Target, a KOW domain-containing protein: MSKNPGAAEPDHVPHTQEIGELRAGQRVTVTGKDTRGYSVTRTGRILAAPRKVMAQDWGKRVKRWRLHVSDEPDAMPAHSNSVATPLNATAELLPDA

Starting antibody Fv, with heavy and light chains each numbered sequentially: VH: QVQLVQSGAEVKKPGSSVKVSCKASGGSISLSQISWVRQAPGQGLEWMGWIVAKPDLPNYAQKFQGRVIITADESSNTAYMELNSLKSEDTAVYYCAKDLIVKDPSGELRMTGAFDIWGQGTMVTVSS VL: DIVLTQTPLSLPVSLGDQASISCRSSQSLLYSNGNNFLHWYLQKPGQSPKLLIYKASNRFSGVPDRFSGSGSGTDFTLKISRVEAEDLGVYFCSQYRVGMPYTFGAGTKLELK

Computed backbone of the complex, before any changes:
Amino acid sequence: MSKNPGAAEPDHVPHTQEIGELRAGQRVTVTGKDTRGYSVTRTGRILAAPRKVMAQDWGKRVKRWRLHVSDEPDAMPAHSNSVATPLNATAELLPDA
Amino acid sequence: QVQLVQSGAEVKKPGSSVKVSCKASGGSISLSQISWVRQAPGQGLEWMGWIVAKPDLPNYAQKFQGRVIITADESSNTAYMELNSLKSEDTAVYYCAKDLIVKDPSGELRMTGAFDIWGQGTMVTVSS
Amino acid sequence: DIVLTQTPLSLPVSLGDQASISCRSSQSLLYSNGNNFLHWYLQKPGQSPKLLIYKASNRFSGVPDRFSGSGSGTDFTLKISRVEAEDLGVYFCSQYRVGMPYTFGAGTKLELK
């Protein structure tokens, strides 16, 4: 049964996952920085497993996750679909359809 | 015209590793998405993963996650596939192949998912 | 994974015959951009596969016009209008969509009667 949590429906809580656990093909919404350092939110499929990169942040070298996210079925990983996140960031999981 | 030339055949013992090279000529691997596909004797084709050489971004099929490492070296214009912990069922011809990339009307590069250029294949035999 | 089912698995012909090969997909390959990401290859004995048709119906450069691809969604067909000796071999369909694994049909062997 689904459970119907027939109980009063709580506010929707998005399903989230740590960036490092994401895999190619999962659909997500994720917020981070583009390659120019501007804030960006991207929605779509993960094009390849997230990778750790070293980035400059106020003169320090820090580790970030780098992802490439697109809903275009023929996208290649590129600057236009890149997002970098802190290592402890999460993404919202979306349904496939 | 791009051509892909692979390293020669190898005979390996179970439990060992193999690293197959795929050297491009007539064009840079930096502008390509290179896949690795294998074919066991008398069998069909099985995709293992791809790499975009710049920024060195691999993507692996689930079945091979943890056993395969795909890399690219721009200076030698060569992609590599390393398969670890070999078993007899890994006996196959291993191909590298390039995705046919087209430009859309806005000038963006798009995959087709079709492999327009294939290496000649590398036979890897795993036997005791 | 998307399963591609080819029929027939073996297709005996005489030279000059028309040949028709089917590829059925377990999921629709027609994506939001209007393209069907289904491709056809020929593999001759001892050779690497060669691309014939990409995105269901586009002949790759240098492929003779006796080859044509058609279909949409889940059902696709490769036709050869007049089989020549150089056309003998195994035909594979394949598919890919970003973020999903490439998969291939099991192949159809085109051979002389």

All structures and binding outcomes described here are computed rather than measured.

## Round 1

Heavy p.Asp56Trp and p.Leu57Tyr replace an aspartate with no stable target contact and a leucine resting against target Ala48 and Arg51. The variant is predicted to roughly keep its affinity, and the starting sequence remains the working design. Trp56 finds no partner and Tyr57 moves to target Ala49, so the added bulk apparently just relocates packing.

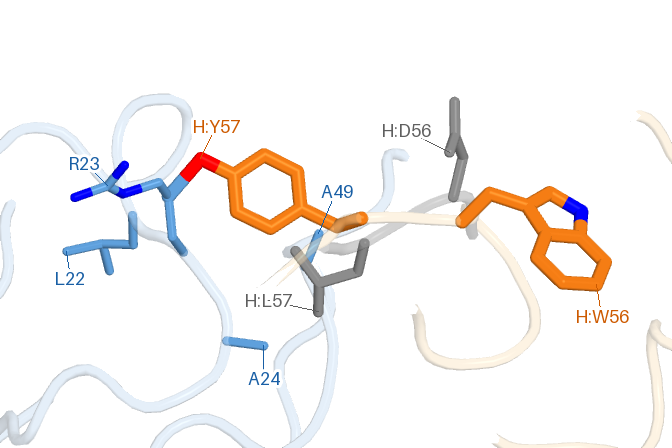
Heavy p.Asp56Trp and p.Leu57Tyr, with old side chains (gray) overlaid on new (orange), near target Leu22, Arg23, Ala24 and Ala49 (blue). Throughout, dashed lines are the polar contacts of just the one model drawn; only those that persist from model to model count as bonds in the text.

## Round 2

Heavy p.Ile101Tyr alters a CDR-H3 residue lying against target Met76. Relative to the working design, the variant is predicted to bind worse and is dropped. It cannot be placed reliably on the target; the ring may be too large for the space beside Met76.

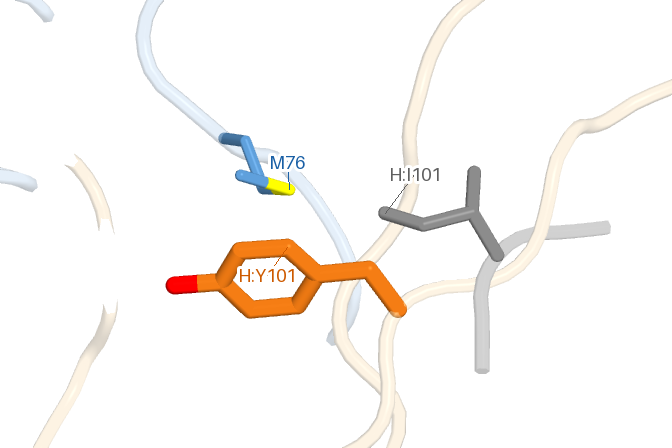
Heavy p.Ile101Tyr beside target Met76.

## Round 3

Heavy p.Leu109Arg changes a residue grazing target Met76, and light p.Phe37Tyr changes one packed against target Pro73 and Asp74. Predicted affinity rises above that of the working design, and both are retained. Arg109 now rests on Met76, while Tyr37 preserves the ring's packing and adds a hydrogen bond to Asp74. A hydroxyl suits that carboxylate, although either substitution could supply the gain.

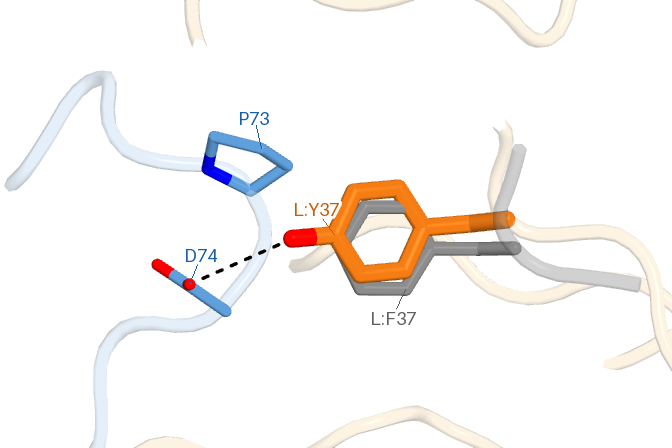
Light p.Phe37Tyr with target Pro73 and Asp74.

## Round 4

Heavy p.Arg110Asn removes a CDR-H3 arginine that forms salt bridges with target Glu72 and Asp74. The prediction is much poorer binding, so arginine stays. No dependable complex emerges, plausibly because short, neutral asparagine cannot pair with the acidic patch.

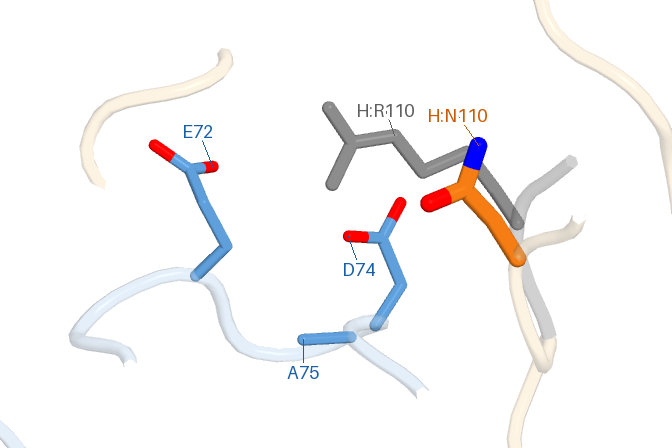
Heavy p.Arg110Asn near target Glu72, Asp74 and Ala75.

## Round 5

Light p.Val98Pro replaces a CDR-L3 valine that contacts target Leu47 and Pro73 and shares a backbone hydrogen bond with the latter. The variant is predicted to lose affinity and is discarded. Its placement is uncertain, but proline lacks an amide hydrogen and restricts the backbone, which could disrupt that bond.

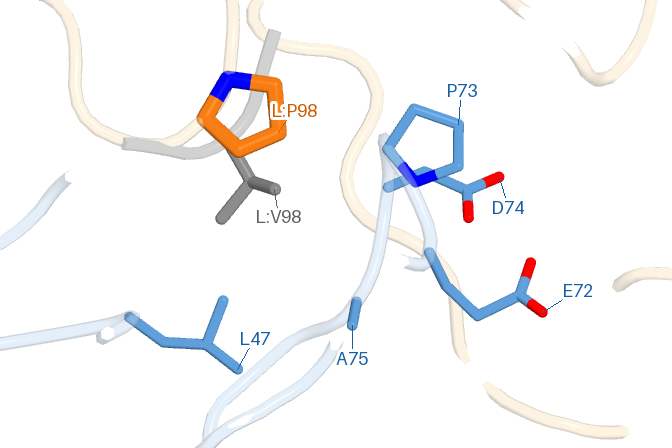
Light p.Val98Pro with target Leu47 and Glu72 through Ala75.

## Round 6

Heavy p.Arg110Lys alters the partner of target Glu72 and Asp74, while heavy p.Met111Tyr replaces a residue bonded to the Asp74 backbone and packed against Asp74 and Met76. The pair is expected to bind worse than the working design and is rejected. These contacts persist, and Tyr111 also reaches target Ala75, so the contacts do not explain the loss.

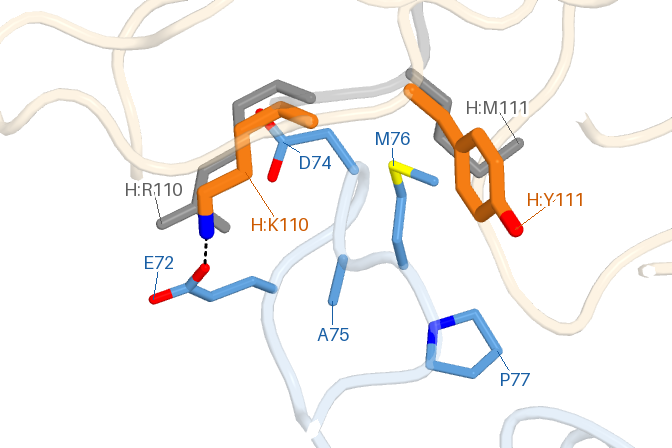
Heavy p.Arg110Lys and p.Met111Tyr along target Glu72 through Pro77.

## Round 7

Heavy p.Arg109Pro and p.Met111Leu change residues that both touch target Met76, with Met111 also engaging Asp74. Modelled affinity stays about level with that of the working design, which is unchanged. Both replacements still meet Met76, and Leu111 keeps the backbone bond to Asp74 while losing its packing there. Retaining nonpolar contact with Met76 may be sufficient.

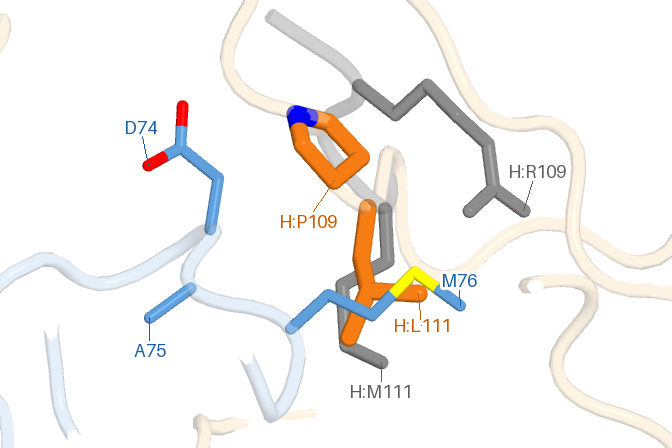
Heavy p.Arg109Pro and p.Met111Leu near target Asp74, Ala75 and Met76.

## Round 8

Heavy p.Val52Lys replaces a residue skimming target Pro77, and light p.Arg97Val removes a positive charge close to target Arg45. The computed result is much poorer binding, and neither is kept. No trustworthy binding geometry is obtained. Lysine may be costly beside nonpolar Pro77, or Arg97 may be useful despite the like charge.

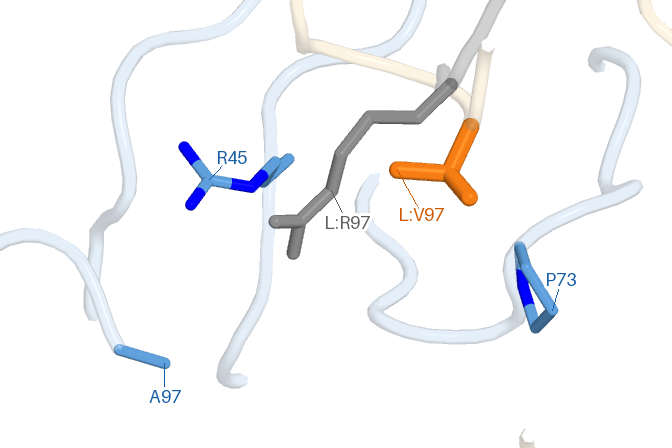
Light p.Arg97Val with target Arg45 and Pro73.

## Round 9

Heavy p.Asn59Phe changes a residue in marginal contact with target Ala24 and Leu47, while light p.Arg97Gln neutralizes the charge near target Arg45. The variant loses predicted affinity and is set aside. Phe59 leans on Ala24, and Gln97 only brushes target Pro73. Any relief of repulsion seems outweighed, though which substitution is responsible is unresolved.

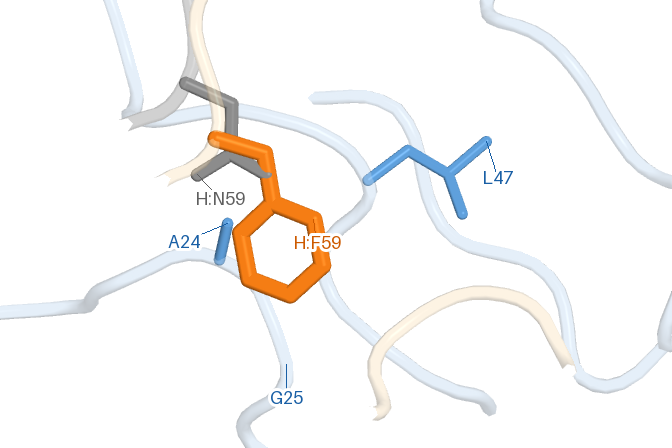
Heavy p.Asn59Phe near target Ala24, Gly25 and Leu47.

## Round 10

Light p.Val98Ser puts a small polar residue where valine contacts target Leu47 and Pro73. Relative to the working design, it is predicted to bind far better and is adopted. Ser98 retains the backbone bond to Pro73, fits against target Ala75 and hydrogen-bonds to its backbone. Light Met100 also gains packing with target Gly25 and Arg45. A compact hydroxyl likely suits this loop's accessible backbone better than a branched hydrocarbon.

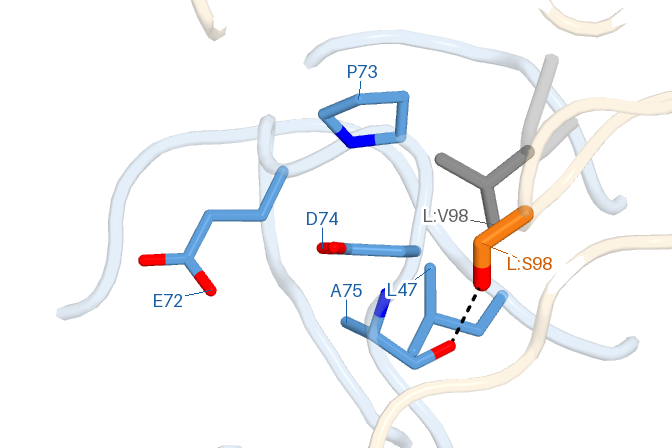
Light p.Val98Ser with target Leu47 and Glu72 through Ala75.

## Round 11

Heavy p.Met111Ile alters a contact with target Asp74 and Met76, and light p.Ser98Val removes the serine bonded to target Pro73 and Ala75. Computed affinity sinks far below that of the working design, so both are rejected. Ile111 preserves methionine's contacts, but Val98 loses Ala75 and light Met100 loses its new packing. Given round 10, the reversion could account for the loss.

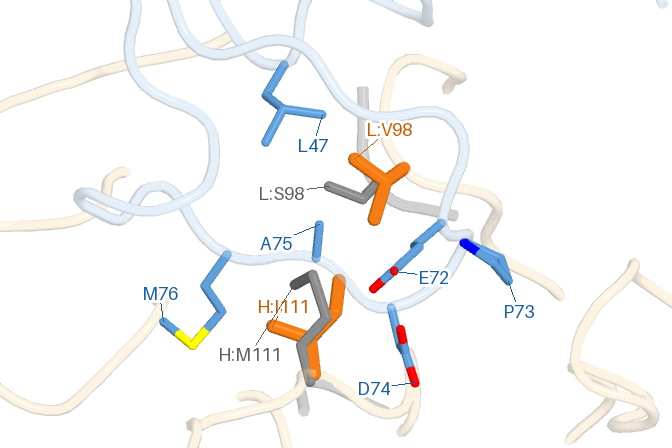
Light p.Ser98Val and heavy p.Met111Ile near target Leu47 and Glu72 through Met76.

## Round 12

Heavy p.Asn59Glu replaces a residue now against target Ala48. Light p.Arg97His replaces one that now touches target Pro73 and hydrogen-bonds to the Asp71 backbone. The prediction is much poorer binding, and neither advances. Glu59 reaches target Ala24 and the Ala49 backbone, but His97 holds no lasting contact and the antibody shifts, losing packing at light Ser98 and Met100. Arginine's reach may help position CDR-L3.

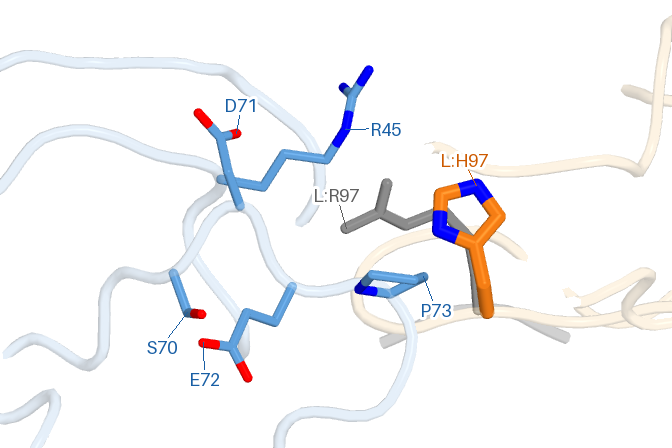
Light p.Arg97His with target Arg45 and Ser70 through Pro73.

## Round 13

Heavy p.Ile101Thr shrinks a side chain touching target Met76. The variant approximately keeps its modelled affinity, and isoleucine stays. Thr101 still meets Met76, suggesting that a compact branched residue fits where tyrosine may not.

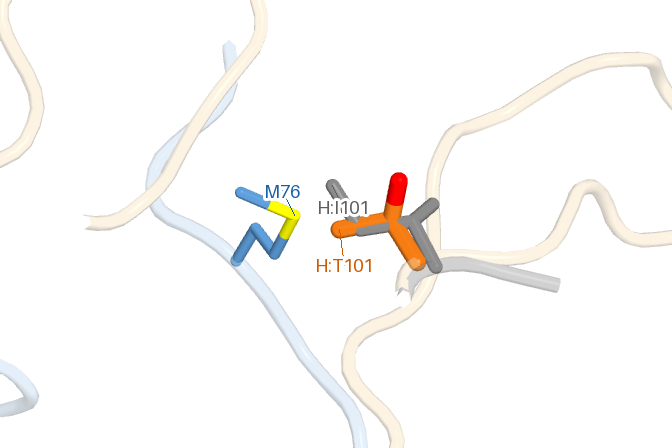
Heavy p.Ile101Thr beside target Met76.

## Round 14

Light p.Asn33Ser shortens a CDR-L1 residue at the fringe of target Pro73 and Asp74. The variant is expected to bind worse than the working design and is not retained. Ser33 has no persistent contact, so even asparagine's glancing coverage of the loop may contribute.

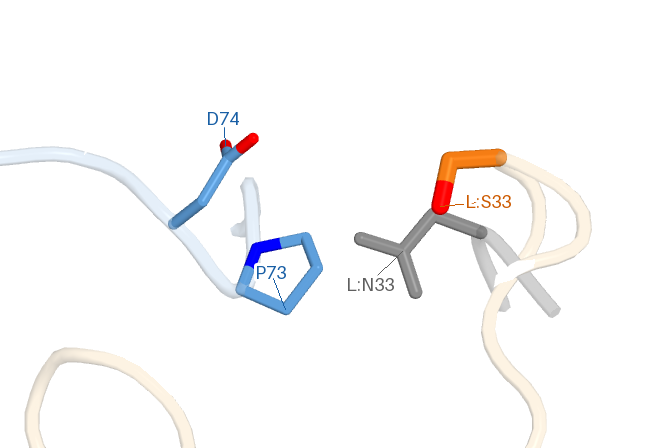
Light p.Asn33Ser near target Pro73 and Asp74.

## Round 15

Heavy p.Pro55Leu changes a CDR-H2 residue scarcely reaching target Arg51, and heavy p.Met111Leu changes the contact with target Asp74 and Met76. Predicted affinity rises above that of the working design, and both carry forward. Leu55 settles against target Pro77, and Leu111 adds Ala75. Heavy Asp56 gains a salt bridge and a backbone hydrogen bond with Arg51, while heavy Leu57 reaches target His68. Removing proline may let CDR-H2 fit more closely, although neither substitution is tested alone.

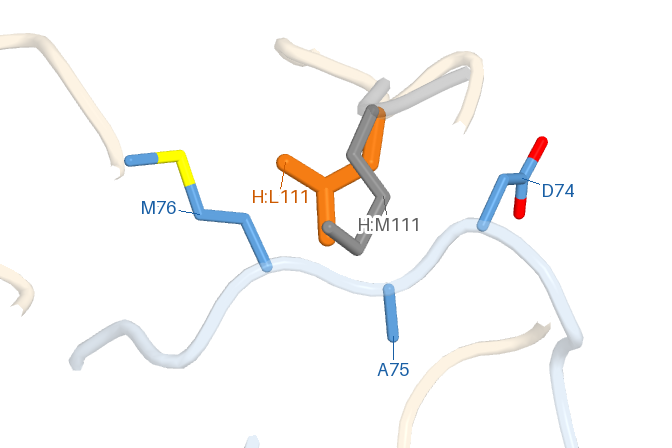
Heavy p.Met111Leu with target Asp74, Ala75 and Met76.

## Round 16

Heavy p.Trp50Met removes a ring spanning target Ala48 and Pro77, while light p.Gly99Val replaces a glycine sharing a backbone hydrogen bond with target Gly25. Much poorer binding is predicted, and both are dropped. Met50 disengages, and Val99 trades the bond for packing with target Gly25, Arg45 and Leu47. Heavy Asp56 also loses target Arg51. The broad ring and the flexible glycine may each help seat their loops.

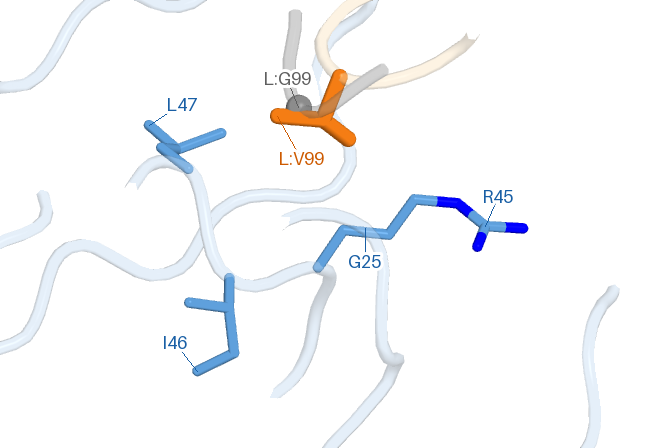
Light p.Gly99Val near target Gly25, Arg45, Ile46 and Leu47.

## Round 17

Heavy p.Asn59Trp enlarges the residue against target Ala48, and heavy p.Leu111Lys adds charge where leucine covers target Asp74 through Met76. The variant is predicted to lose much affinity and is rejected. Lys111 keeps those contacts, but Trp59 turns to target Ala24. Heavy Trp50 loses Ala48, and light Gly99 and Met100 lose target Gly25. Crowding by the new ring or burial of the charge could contribute.

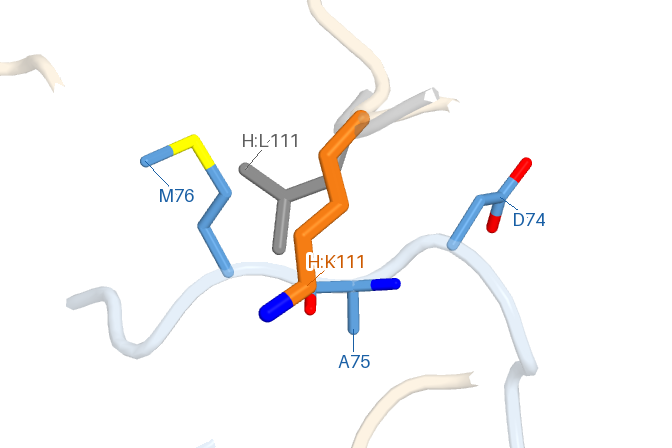
Heavy p.Leu111Lys with target Asp74, Ala75 and Met76.

## Round 18

Heavy p.Leu31Phe alters a CDR-H1 residue just brushing target Met76, and heavy p.Asn59Thr alters the contact with target Ala48. Relative to the working design, the pair is predicted to bind worse and is not adopted. Contacts are essentially unchanged and offer no explanation.

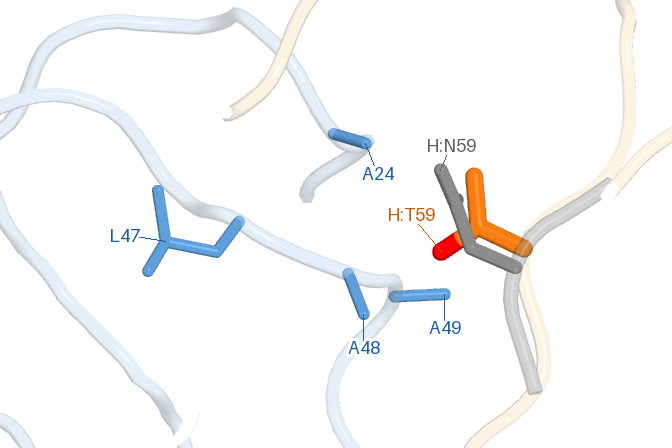
Heavy p.Asn59Thr near target Ala24, Leu47, Ala48 and Ala49.

## Final design and target preferences

The best design carries heavy p.Pro55Leu, p.Leu109Arg and p.Met111Leu with light p.Phe37Tyr and p.Val98Ser. It is predicted to bind far better than the start, with a confidently modelled interface.

Final sequence: VH: QVQLVQSGAEVKKPGSSVKVSCKASGGSISLSQISWVRQAPGQGLEWMGWIVAKLDLPNYAQKFQGRVIITADESSNTAYMELNSLKSEDTAVYYCAKDLIVKDPSGERRLTGAFDIWGQGTMVTVSS VL: DIVLTQTPLSLPVSLGDQASISCRSSQSLLYSNGNNYLHWYLQKPGQSPKLLIYKASNRFSGVPDRFSGSGSGTDFTLKISRVEAEDLGVYFCSQYRSGMPYTFGAGTKLELK

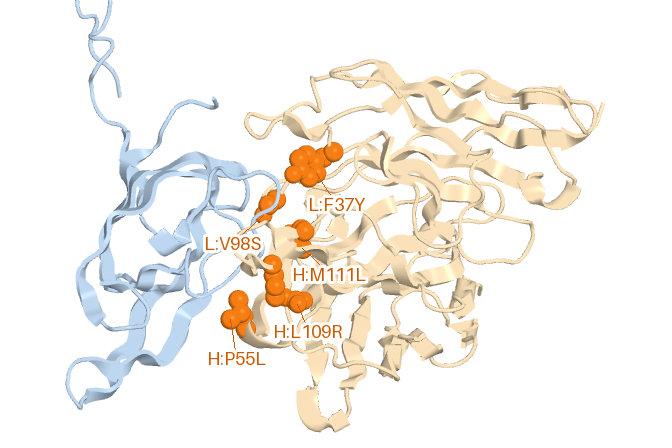
The final complex, with the target pale blue, the binder pale orange and side chains differing from the start as orange spheres.

The predictions favor a close polar fit to the target loop from Asp71 to Pro77. Heavy Arg110 pairs with its acidic side chains, light Tyr37 offers a hydroxyl to Asp74, and light Arg97 and Ser98 engage its backbone, with the small serine giving the clearest individual gain.

Around target Met76, they favor moderately sized, uncharged residues at heavy 101 and 111. Heavy Trp50, Leu55 and Leu57 supply hydrophobic cover for the target surface around Ala48 and Pro77, while heavy Asp56 complements target Arg51 and light Gly99 bonds to target Gly25.

The predictions disfavor asparagine at heavy 110, tyrosine at heavy 101, proline or valine at light 98, and shortening light Asn33. Every variant replacing heavy Trp50, Val52 or Asn59, or light Arg97 or Gly99, also fares worse, although these changes come only in pairs and their individual costs remain uncertain.